What a Histidine-Phosphotransfer Protein Asks of a Small Helical Binder

The most distinctive residue of this site is a lysine that directly follows a histidine on one of the target's helices. It offers a positive charge beside a patch that is otherwise largely greasy, with a few acids along its edge. The target is the histidine-containing phosphotransfer protein from Brachypodium distachyon, a member of a family that relays phosphate groups in cell signaling. The sequence shown may be one domain of it. The binder is an 87-residue helical miniprotein. Every verdict on binding below is a prediction computed from a modeled interface, and the structures are modeled too; none of it was measured.

Target sequence: MDATQQLNALMENMFSTGLLDNEFNNLKLLQDSNNPNAVSEVIMIFCDDGEQTIAELAKLLNQPSVDYERVSTFAHKIMGASASVGAKRVRNTCTLLCDFCKDKNNHGCLNTLDSVWIEFDNLRNKFHTMIQIDHLIC
Starting binder sequence: MSEEERARKLRELVRESREALKSLSNEDAKLAIEDMLDIIERRVNNGEVKPRTISRFKAYLELLKRIQFKDDDEAVALIEFIEEKLR

Structure prediction before any mutation:
Amino acid sequence: MDATQQLNALMENMFSTGLLDNEFNNLKLLQDSNNPNAVSEVIMIFCDDGEQTIAELAKLLNQPSVDYERVSTFAHKIMGASASVGAKRVRNTCTLLCDFCKDKNNHGCLNTLDSVWIEFDNLRNKFHTMIQIDHLIC
Amino acid sequence: MSEEERARKLRELVRESREALKSLSNEDAKLAIEDMLDIIERRVNNGEVKPRTISRFKAYLELLKRIQFKDDDEAVALIEFIEEKLR
Repeated sequence: MDATQQLNALMENMFSTGLLDNEFNNLKLLQDSNNPNAVSEVIMIFCDDGEQTIAELAKLLNQPSVDYERVSTFAHKIMGASASVGAKRVRNTCTLLCDFCKDKNNHGCLNTLDSVWIEFDNLRNKFHTMIQIDHLIC
Repeated sequence: MSEEERARKLRELVRESREALKSLSNEDAKLAIEDMLDIIERRVNNGEVKPRTISRFKAYLELLKRIQFKDDDEAVALIEFIEEKLR
């Protein structure tokens, strides 16, 4: 299977398993001869920011007195970023985190944050594979 | 431009953009742009101010301007202000 076929198969898998939704196709519209690396550049920012945001959420939620306003701010930031790149599963789990934060349910927040990390890490690994295959084609 | 001079300019950009952000009426756009400014500030504080890092910021701003908030004239104007400062 050549690199183009591998990329297509990966993309089909990511859409069929719900890791991505159609917003990702809008991201692809940024890439042209003037911006040949736009998709990979956005993905790199998303992955790095997402990792840092999840780490900050974990720190906040493990404080003796939880600042739910700050938890809500970071949860909404990663939810919004996920929506922008079409990260459907990550966005959905972040929505649940926001719901638990609104209720000030610390146990629910911590359990949901574990789910956010799991979905984010899965997506991040597939994004890194996608970028590696795309680099071979270019 | 030295890395120190680039870092100084990026800190000034973040400061000016946060001030301009206060007048933005669309809360979704405000949150998205604030997140981008937080990313820039974190990178600057970590000493990560290479031109390739700037290229990534520009790509993300294009996503916000051309896709997410293309119909929000206030948001587009602020994003263009940030883009000009990144040149």

The lysine is target Lys77. In the starting model, helix 2 of the binder reached it with Asp38, while Arg42 and Arg43 paired with target Asp48. Binder Asp35 also touched Lys77, but lay close to target Asp49, a like charge. Helix 3 covered the greasy part: Phe57 and Tyr60 met target Ile45, Leu63 and Ile67 met Leu30, and Gln68 sat at Ser84. This design was the first baseline.

The first mutant carried serine 55 to arginine, and its predicted affinity rose, so it became the baseline. Position 55 is on helix 3, near target Glu41. Both the old serine and the new arginine made only slight contact with that acid in the models, so the contacts do not account for the gain. A positive charge near a negative one is a plausible contributor.

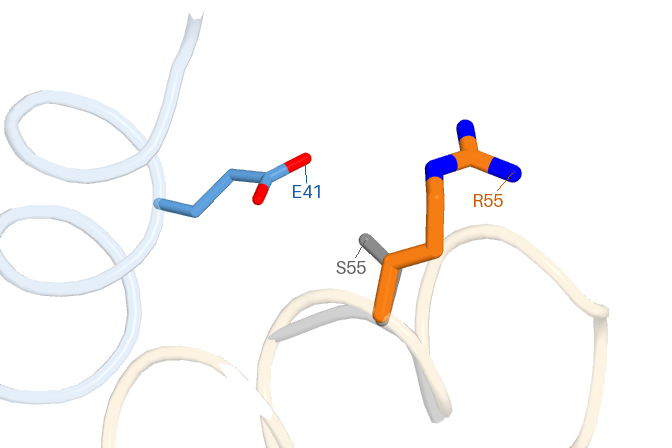
Close-up of serine 55 to arginine, with the old side chain gray, the new one orange and target Glu41 blue. These views use one predicted model apiece and draw its polar contacts as dashes; only those that persist from model to model count as bonds in the text.

The next mutant combined three edits, arginine 43 to glycine, tyrosine 60 to phenylalanine and arginine 66 to methionine, and it ranked far worse by prediction. The baseline stayed. On helix 2, Arg43 had paired with target Asp48, and glycine, having no side chain, left that acid without this partner. On helix 3, Phe60 still packed against Val42 and Ile45, while Met66 touched Leu30 less than arginine had. Glu34 of the binder also lost its salt bridge with Lys77. The lost charge pairs probably mattered, but the three edits cannot be separated here.

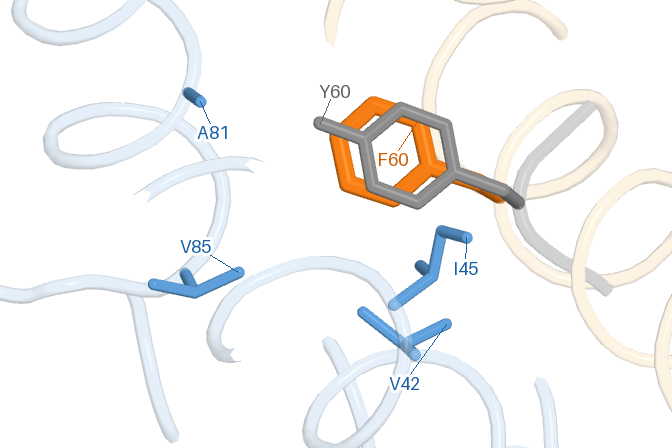
Close-up of tyrosine 60 to phenylalanine, with target Val42, Ile45, Ala81 and Val85 drawn.

Glutamine 68 to leucine was predicted to diminish binding greatly, and the baseline was kept. This residue is toward the end of helix 3, where glutamine both packed against target Ser84 and hydrogen-bonded to it. Leucine kept the packing but lost the hydrogen bond. The likely reason is polarity: a purely greasy side chain cannot answer a serine's hydroxyl.

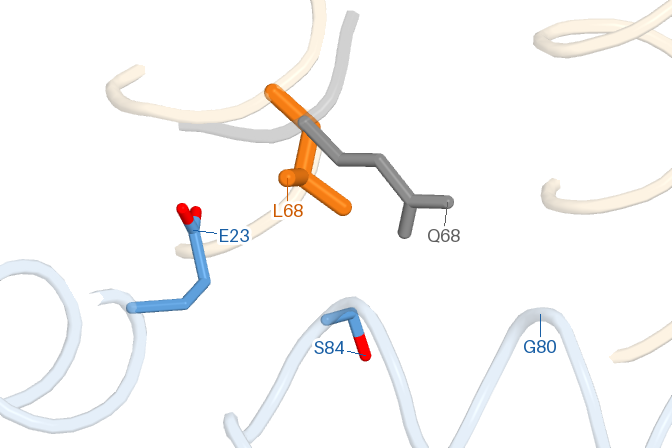
Close-up of glutamine 68 to leucine, with target Glu23, Gly80 and Ser84 drawn.

With phenylalanine 57 to leucine, the mutant ranked better in the predictions and replaced the baseline. Position 57 faces target Ile45 from helix 3, and both side chains packed against it. The contact list therefore does not explain the improvement. It may be that a smaller, nonaromatic side chain suits the isoleucine better than a bulky ring.

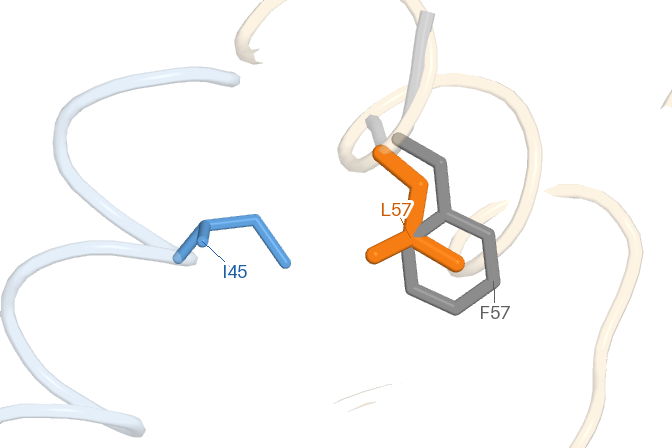
Close-up of phenylalanine 57 to leucine, with target Ile45 drawn.

The edit aspartate 38 to serine was computed to be strongly unfavorable, so it was dropped. Asp38 lies on helix 2 and formed a salt bridge with Lys77; serine made no lasting contact with the target. Glu34, one turn earlier on the same helix, lost its own salt bridge with that lysine as well. Ala59 gained packing on target Ala38, evidently too little to compensate. Serine is polar but uncharged, which probably explains why it could not stand in for the acid.

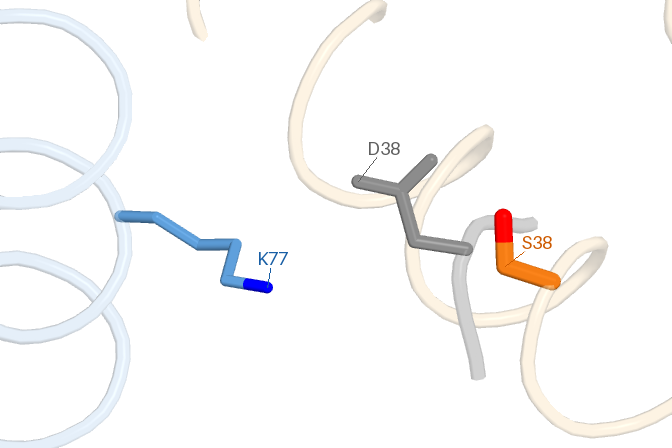
Close-up of aspartate 38 to serine, with target Lys77 drawn.

Leucine 63 to methionine was predicted to stabilize the complex, and the edit was carried forward into a new baseline. This helix 3 residue sits on the greasy patch, where leucine had packed against Leu27, Leu30 and Ser84. Methionine kept all three and added Val42. Nearby, Ile67 came to pack on Leu27, and the side chain of Gln68 hydrogen-bonded to the backbone of Ser84. Methionine's longer, still greasy chain is a reasonable explanation for the wider contact.

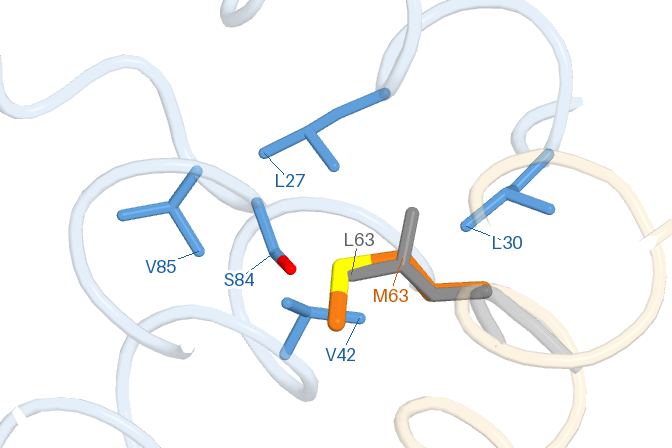
Close-up of leucine 63 to methionine, with target Leu27, Leu30, Val42, Ser84 and Val85 drawn.

The same position was then changed again, methionine 63 to alanine, and predicted affinity fell sharply. The baseline kept its methionine. Alanine only grazed Leu27, Leu30 and Val42, and its contact with Ser84 was gone. Arg66 also lost a hydrogen bond from its side chain to the backbone of Leu29. Size is the probable cause, since alanine is too short to fill the space that methionine occupied.

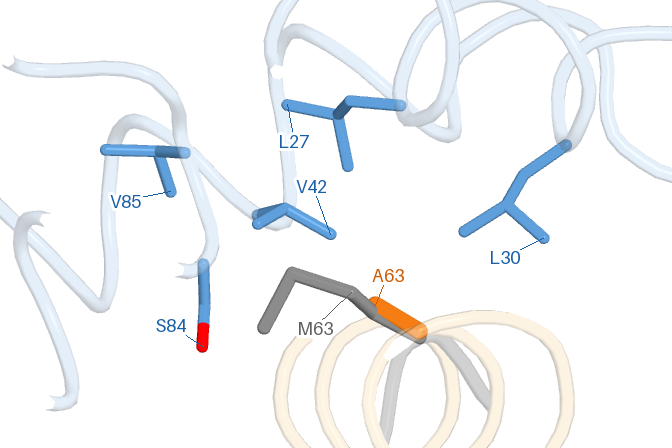
Close-up of methionine 63 to alanine, with target Leu27, Leu30, Val42, Ser84 and Val85 drawn.

A second edit at position 38, aspartate 38 to leucine, ranked far worse in the computation and was not kept. As before, the salt bridge from this position to Lys77 disappeared, and so did the one from Glu34. Asp35 picked up a salt bridge with the lysine, Leu31 packed on Thr73, and Arg42 hydrogen-bonded to Gln52, yet the mutant still lost. Leucine brings bulk but no charge, so it presumably could not satisfy the lysine.

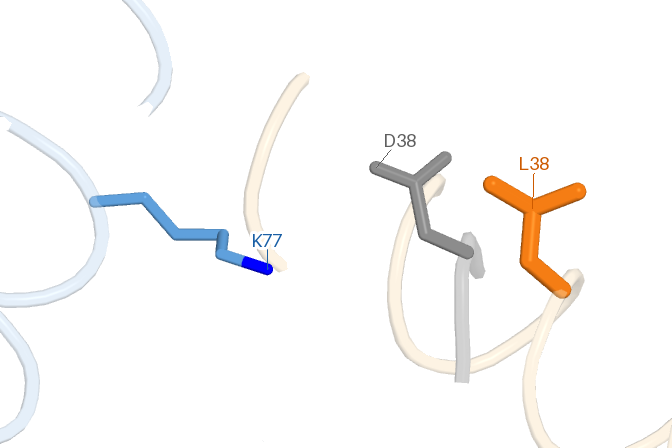
Close-up of aspartate 38 to leucine, with target Lys77 drawn.

Leucine 31 to methionine was predicted to destabilize the complex severely, leaving the baseline as it was. At this place on helix 2, leucine packed on Lys77 alone, whereas methionine reached Thr73, His76 and Lys77. More contact did not mean a better prediction. Glu34 lost its packing and salt bridge with Lys77, and Arg55 no longer packed on Glu41. A plausible reading is that losing the charge pair cost more than the added greasy contact returned.

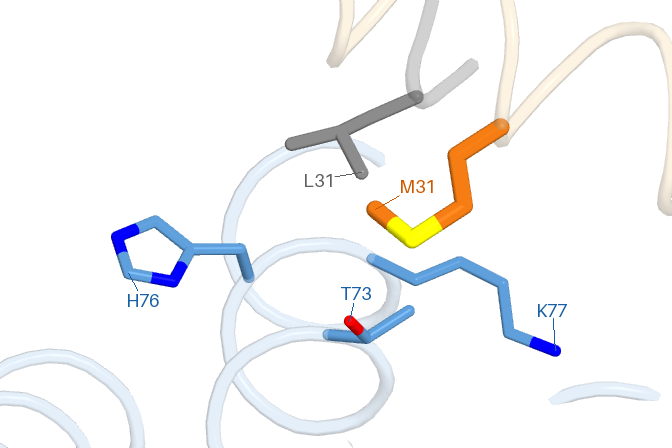
Close-up of leucine 31 to methionine, with target Thr73, His76 and Lys77 drawn.

Leucine 57 to lysine came next, and its predicted affinity dropped by a large margin; the baseline held. Lysine only skimmed Ile45, where leucine had packed firmly. The damage also reached helix 2: Glu34 and Asp38 both lost their salt bridges with Lys77, and only Asp35 gained one. A charged side chain is a poor match for isoleucine, which probably accounts for part of the loss.

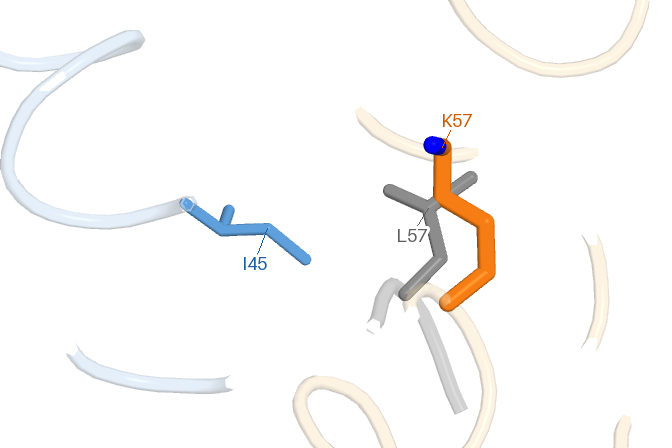
Close-up of leucine 57 to lysine, with target Ile45 drawn.

Another mutant joined aspartate 35 to asparagine, arginine 56 to lysine and methionine 63 to histidine, and the set was computed to be highly unfavorable. It was set aside. Asn35 hydrogen-bonded to Asp49 where aspartate had faced a like charge, Lys56 kept the packing of arginine on Glu41, Met44 and Ile45, and His63 covered the same residues as methionine while hydrogen-bonding to the backbone of Ser84. Leu57, however, no longer packed on Ile45. These contacts do not explain so large a fall, and no single edit can be blamed.

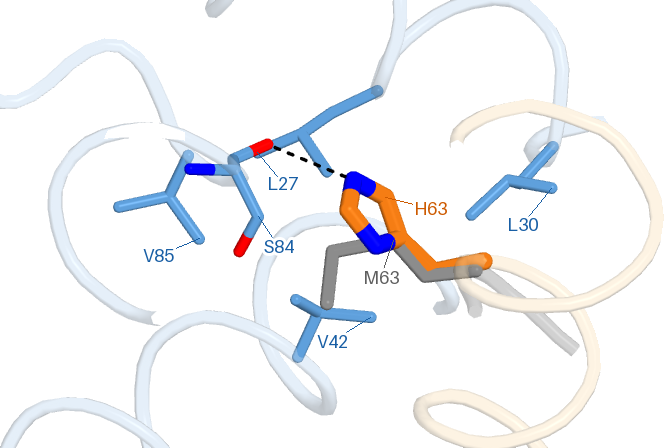
Close-up of methionine 63 to histidine, with target Leu27, Leu30, Val42, Ser84 and Val85 drawn.

Glutamate 62 to proline was predicted to diminish binding heavily, and the baseline was retained. The residue is within helix 3 and made only glancing contact with Leu30 before and after. The losses were elsewhere, as Glu34 and Asp38 gave up their salt bridges with Lys77, while Asp35 and Arg56 gained pairs with Lys77 and Glu41. Proline fits badly inside a helix, so a disturbed helix 3 is the likeliest cause.

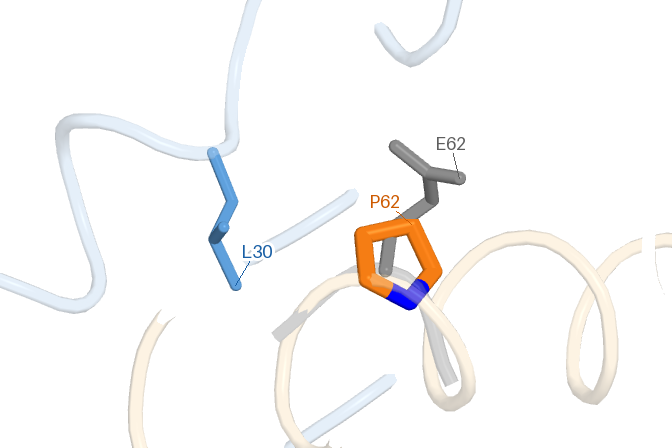
Close-up of glutamate 62 to proline, with target Leu30 drawn.

The mutant with arginine 66 to histidine ranked far worse by prediction, and arginine stayed in the baseline. From helix 3, Arg66 packed on Leu30 and its side chain hydrogen-bonded to the backbone of Leu29. Histidine kept only the packing. Glu34 and Asp38 lost their salt bridges with Lys77, despite new contacts at Gln52 and Glu41. Histidine's shorter side chain may be why the hydrogen bond was lost.

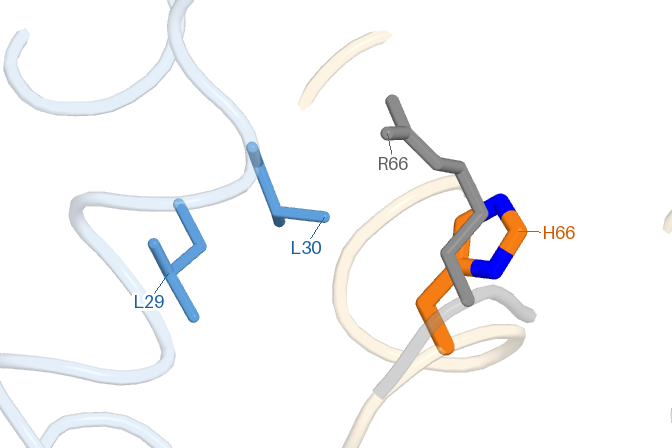
Close-up of arginine 66 to histidine, with target Leu29 and Leu30 drawn.

Arginine 55 to alanine was predicted to weaken binding greatly, so it was rejected. In the baseline model of this round, Arg55 packed on Glu41 and formed a salt bridge with it; alanine made no steady contact with the target. Leu57 also stopped packing on Ile45, and Gln68 exchanged its bond to the backbone of Ser84 for another hydrogen bond to that residue. The missing positive charge opposite Glu41 is the simplest explanation.

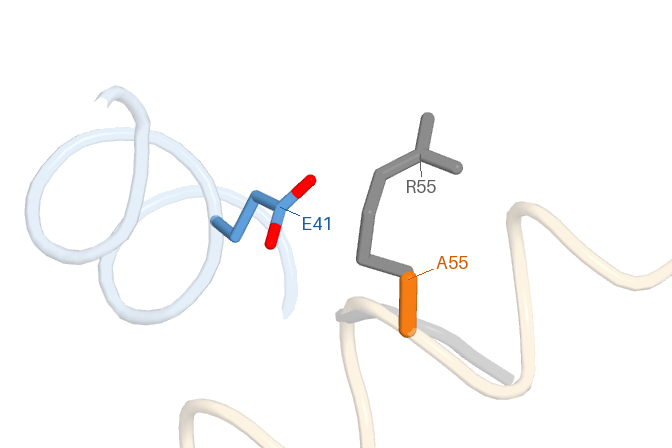
Close-up of arginine 55 to alanine, with target Glu41 drawn.

Tyrosine 60 to phenylalanine, this time alone, ranked worse in the predictions, though not drastically so, and the baseline kept tyrosine. Phenylalanine held the packing on Val42 and Ile45 and even added Phe46, while Ile67 lost its contact with Leu27. The only chemical difference is the hydroxyl group, so its polarity may matter here, although no hydrogen bond to the target was seen.

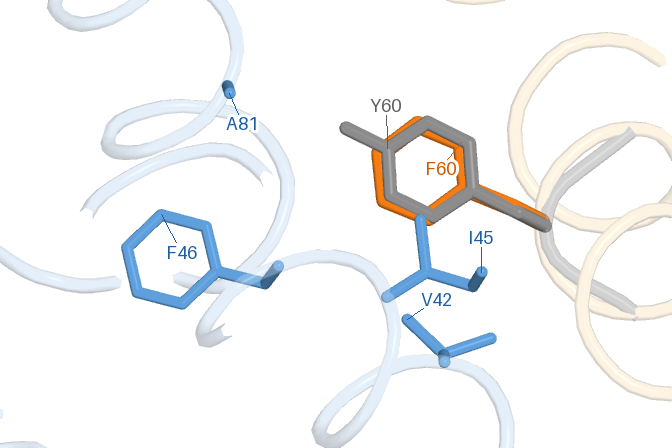
Close-up of tyrosine 60 to phenylalanine, with target Val42, Ile45, Phe46 and Ala81 drawn.

A further mutant brought together arginine 43 to lysine, arginine 56 to glutamate and aspartate 73 to proline, and it was predicted to boost binding, so all three edits entered the baseline. Lys43 preserved the salt bridge with Asp48. Glu56 still packed on Glu41, Met44 and Ile45, despite its like charge to Glu41. Position 73, on helix 4, touched nothing on the target either way. Arg55 lost its packing on Glu41. The contacts do not explain the gain, and it cannot be assigned to any one edit.

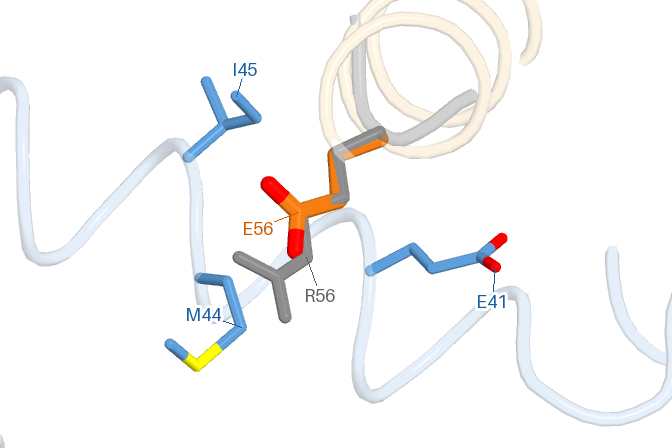
Close-up of arginine 56 to glutamate, with target Glu41, Met44 and Ile45 drawn.

That mutant is the best design overall, with predicted affinity far above the starting point and a confidently modeled interface. It differs from the start at positions 43, 55, 56, 57, 63 and 73.

Final binder sequence: MSEEERARKLRELVRESREALKSLSNEDAKLAIEDMLDIIERKVNNGEVKPRTIRELKAYLEMLKRIQFKDDPEAVALIEFIEEKLR

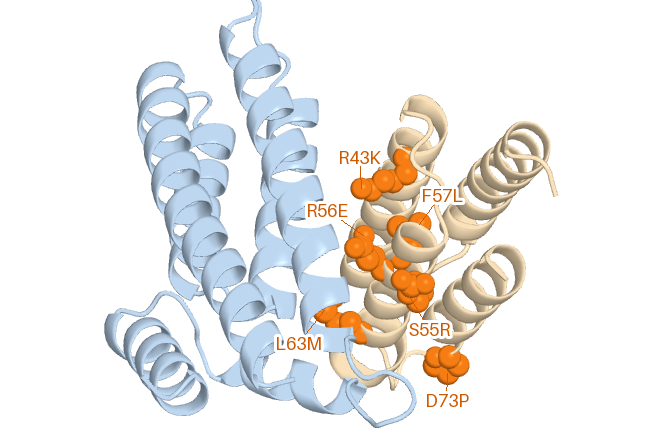
The whole final complex, with the target pale blue, the binder pale orange and the side chains that differ from the start shown as orange spheres.

Taken together, the predictions favor a binder that answers Lys77 with acids and covers the neighboring greasy patch with side chains of the right size. On helix 2, position 38 needs an acid, since both serine and leucine failed there, and Glu34 is worth protecting because its salt bridge vanished in many of the poorer mutants. Leucine suits position 31 better than methionine. A positive charge at position 43 can pair with Asp48; lysine and arginine both do so, though their ranking was never isolated. Helix 3 wants arginine at 55 to face Glu41, leucine at 57 against Ile45, tyrosine at 60, methionine at 63 over Leu27, Leu30 and Val42, arginine at 66 near Leu29 and Leu30, and glutamine at 68 for Ser84. Position 56 remains open, because glutamate and lysine were tried there only alongside other edits, as was asparagine at 35. The things to avoid are a charge against Ile45, a side chain too small at 63, the loss of polar groups at 60 and 68, and proline at position 62 within helix 3. Extra contacts alone are a poor guide, as methionine at 31 showed.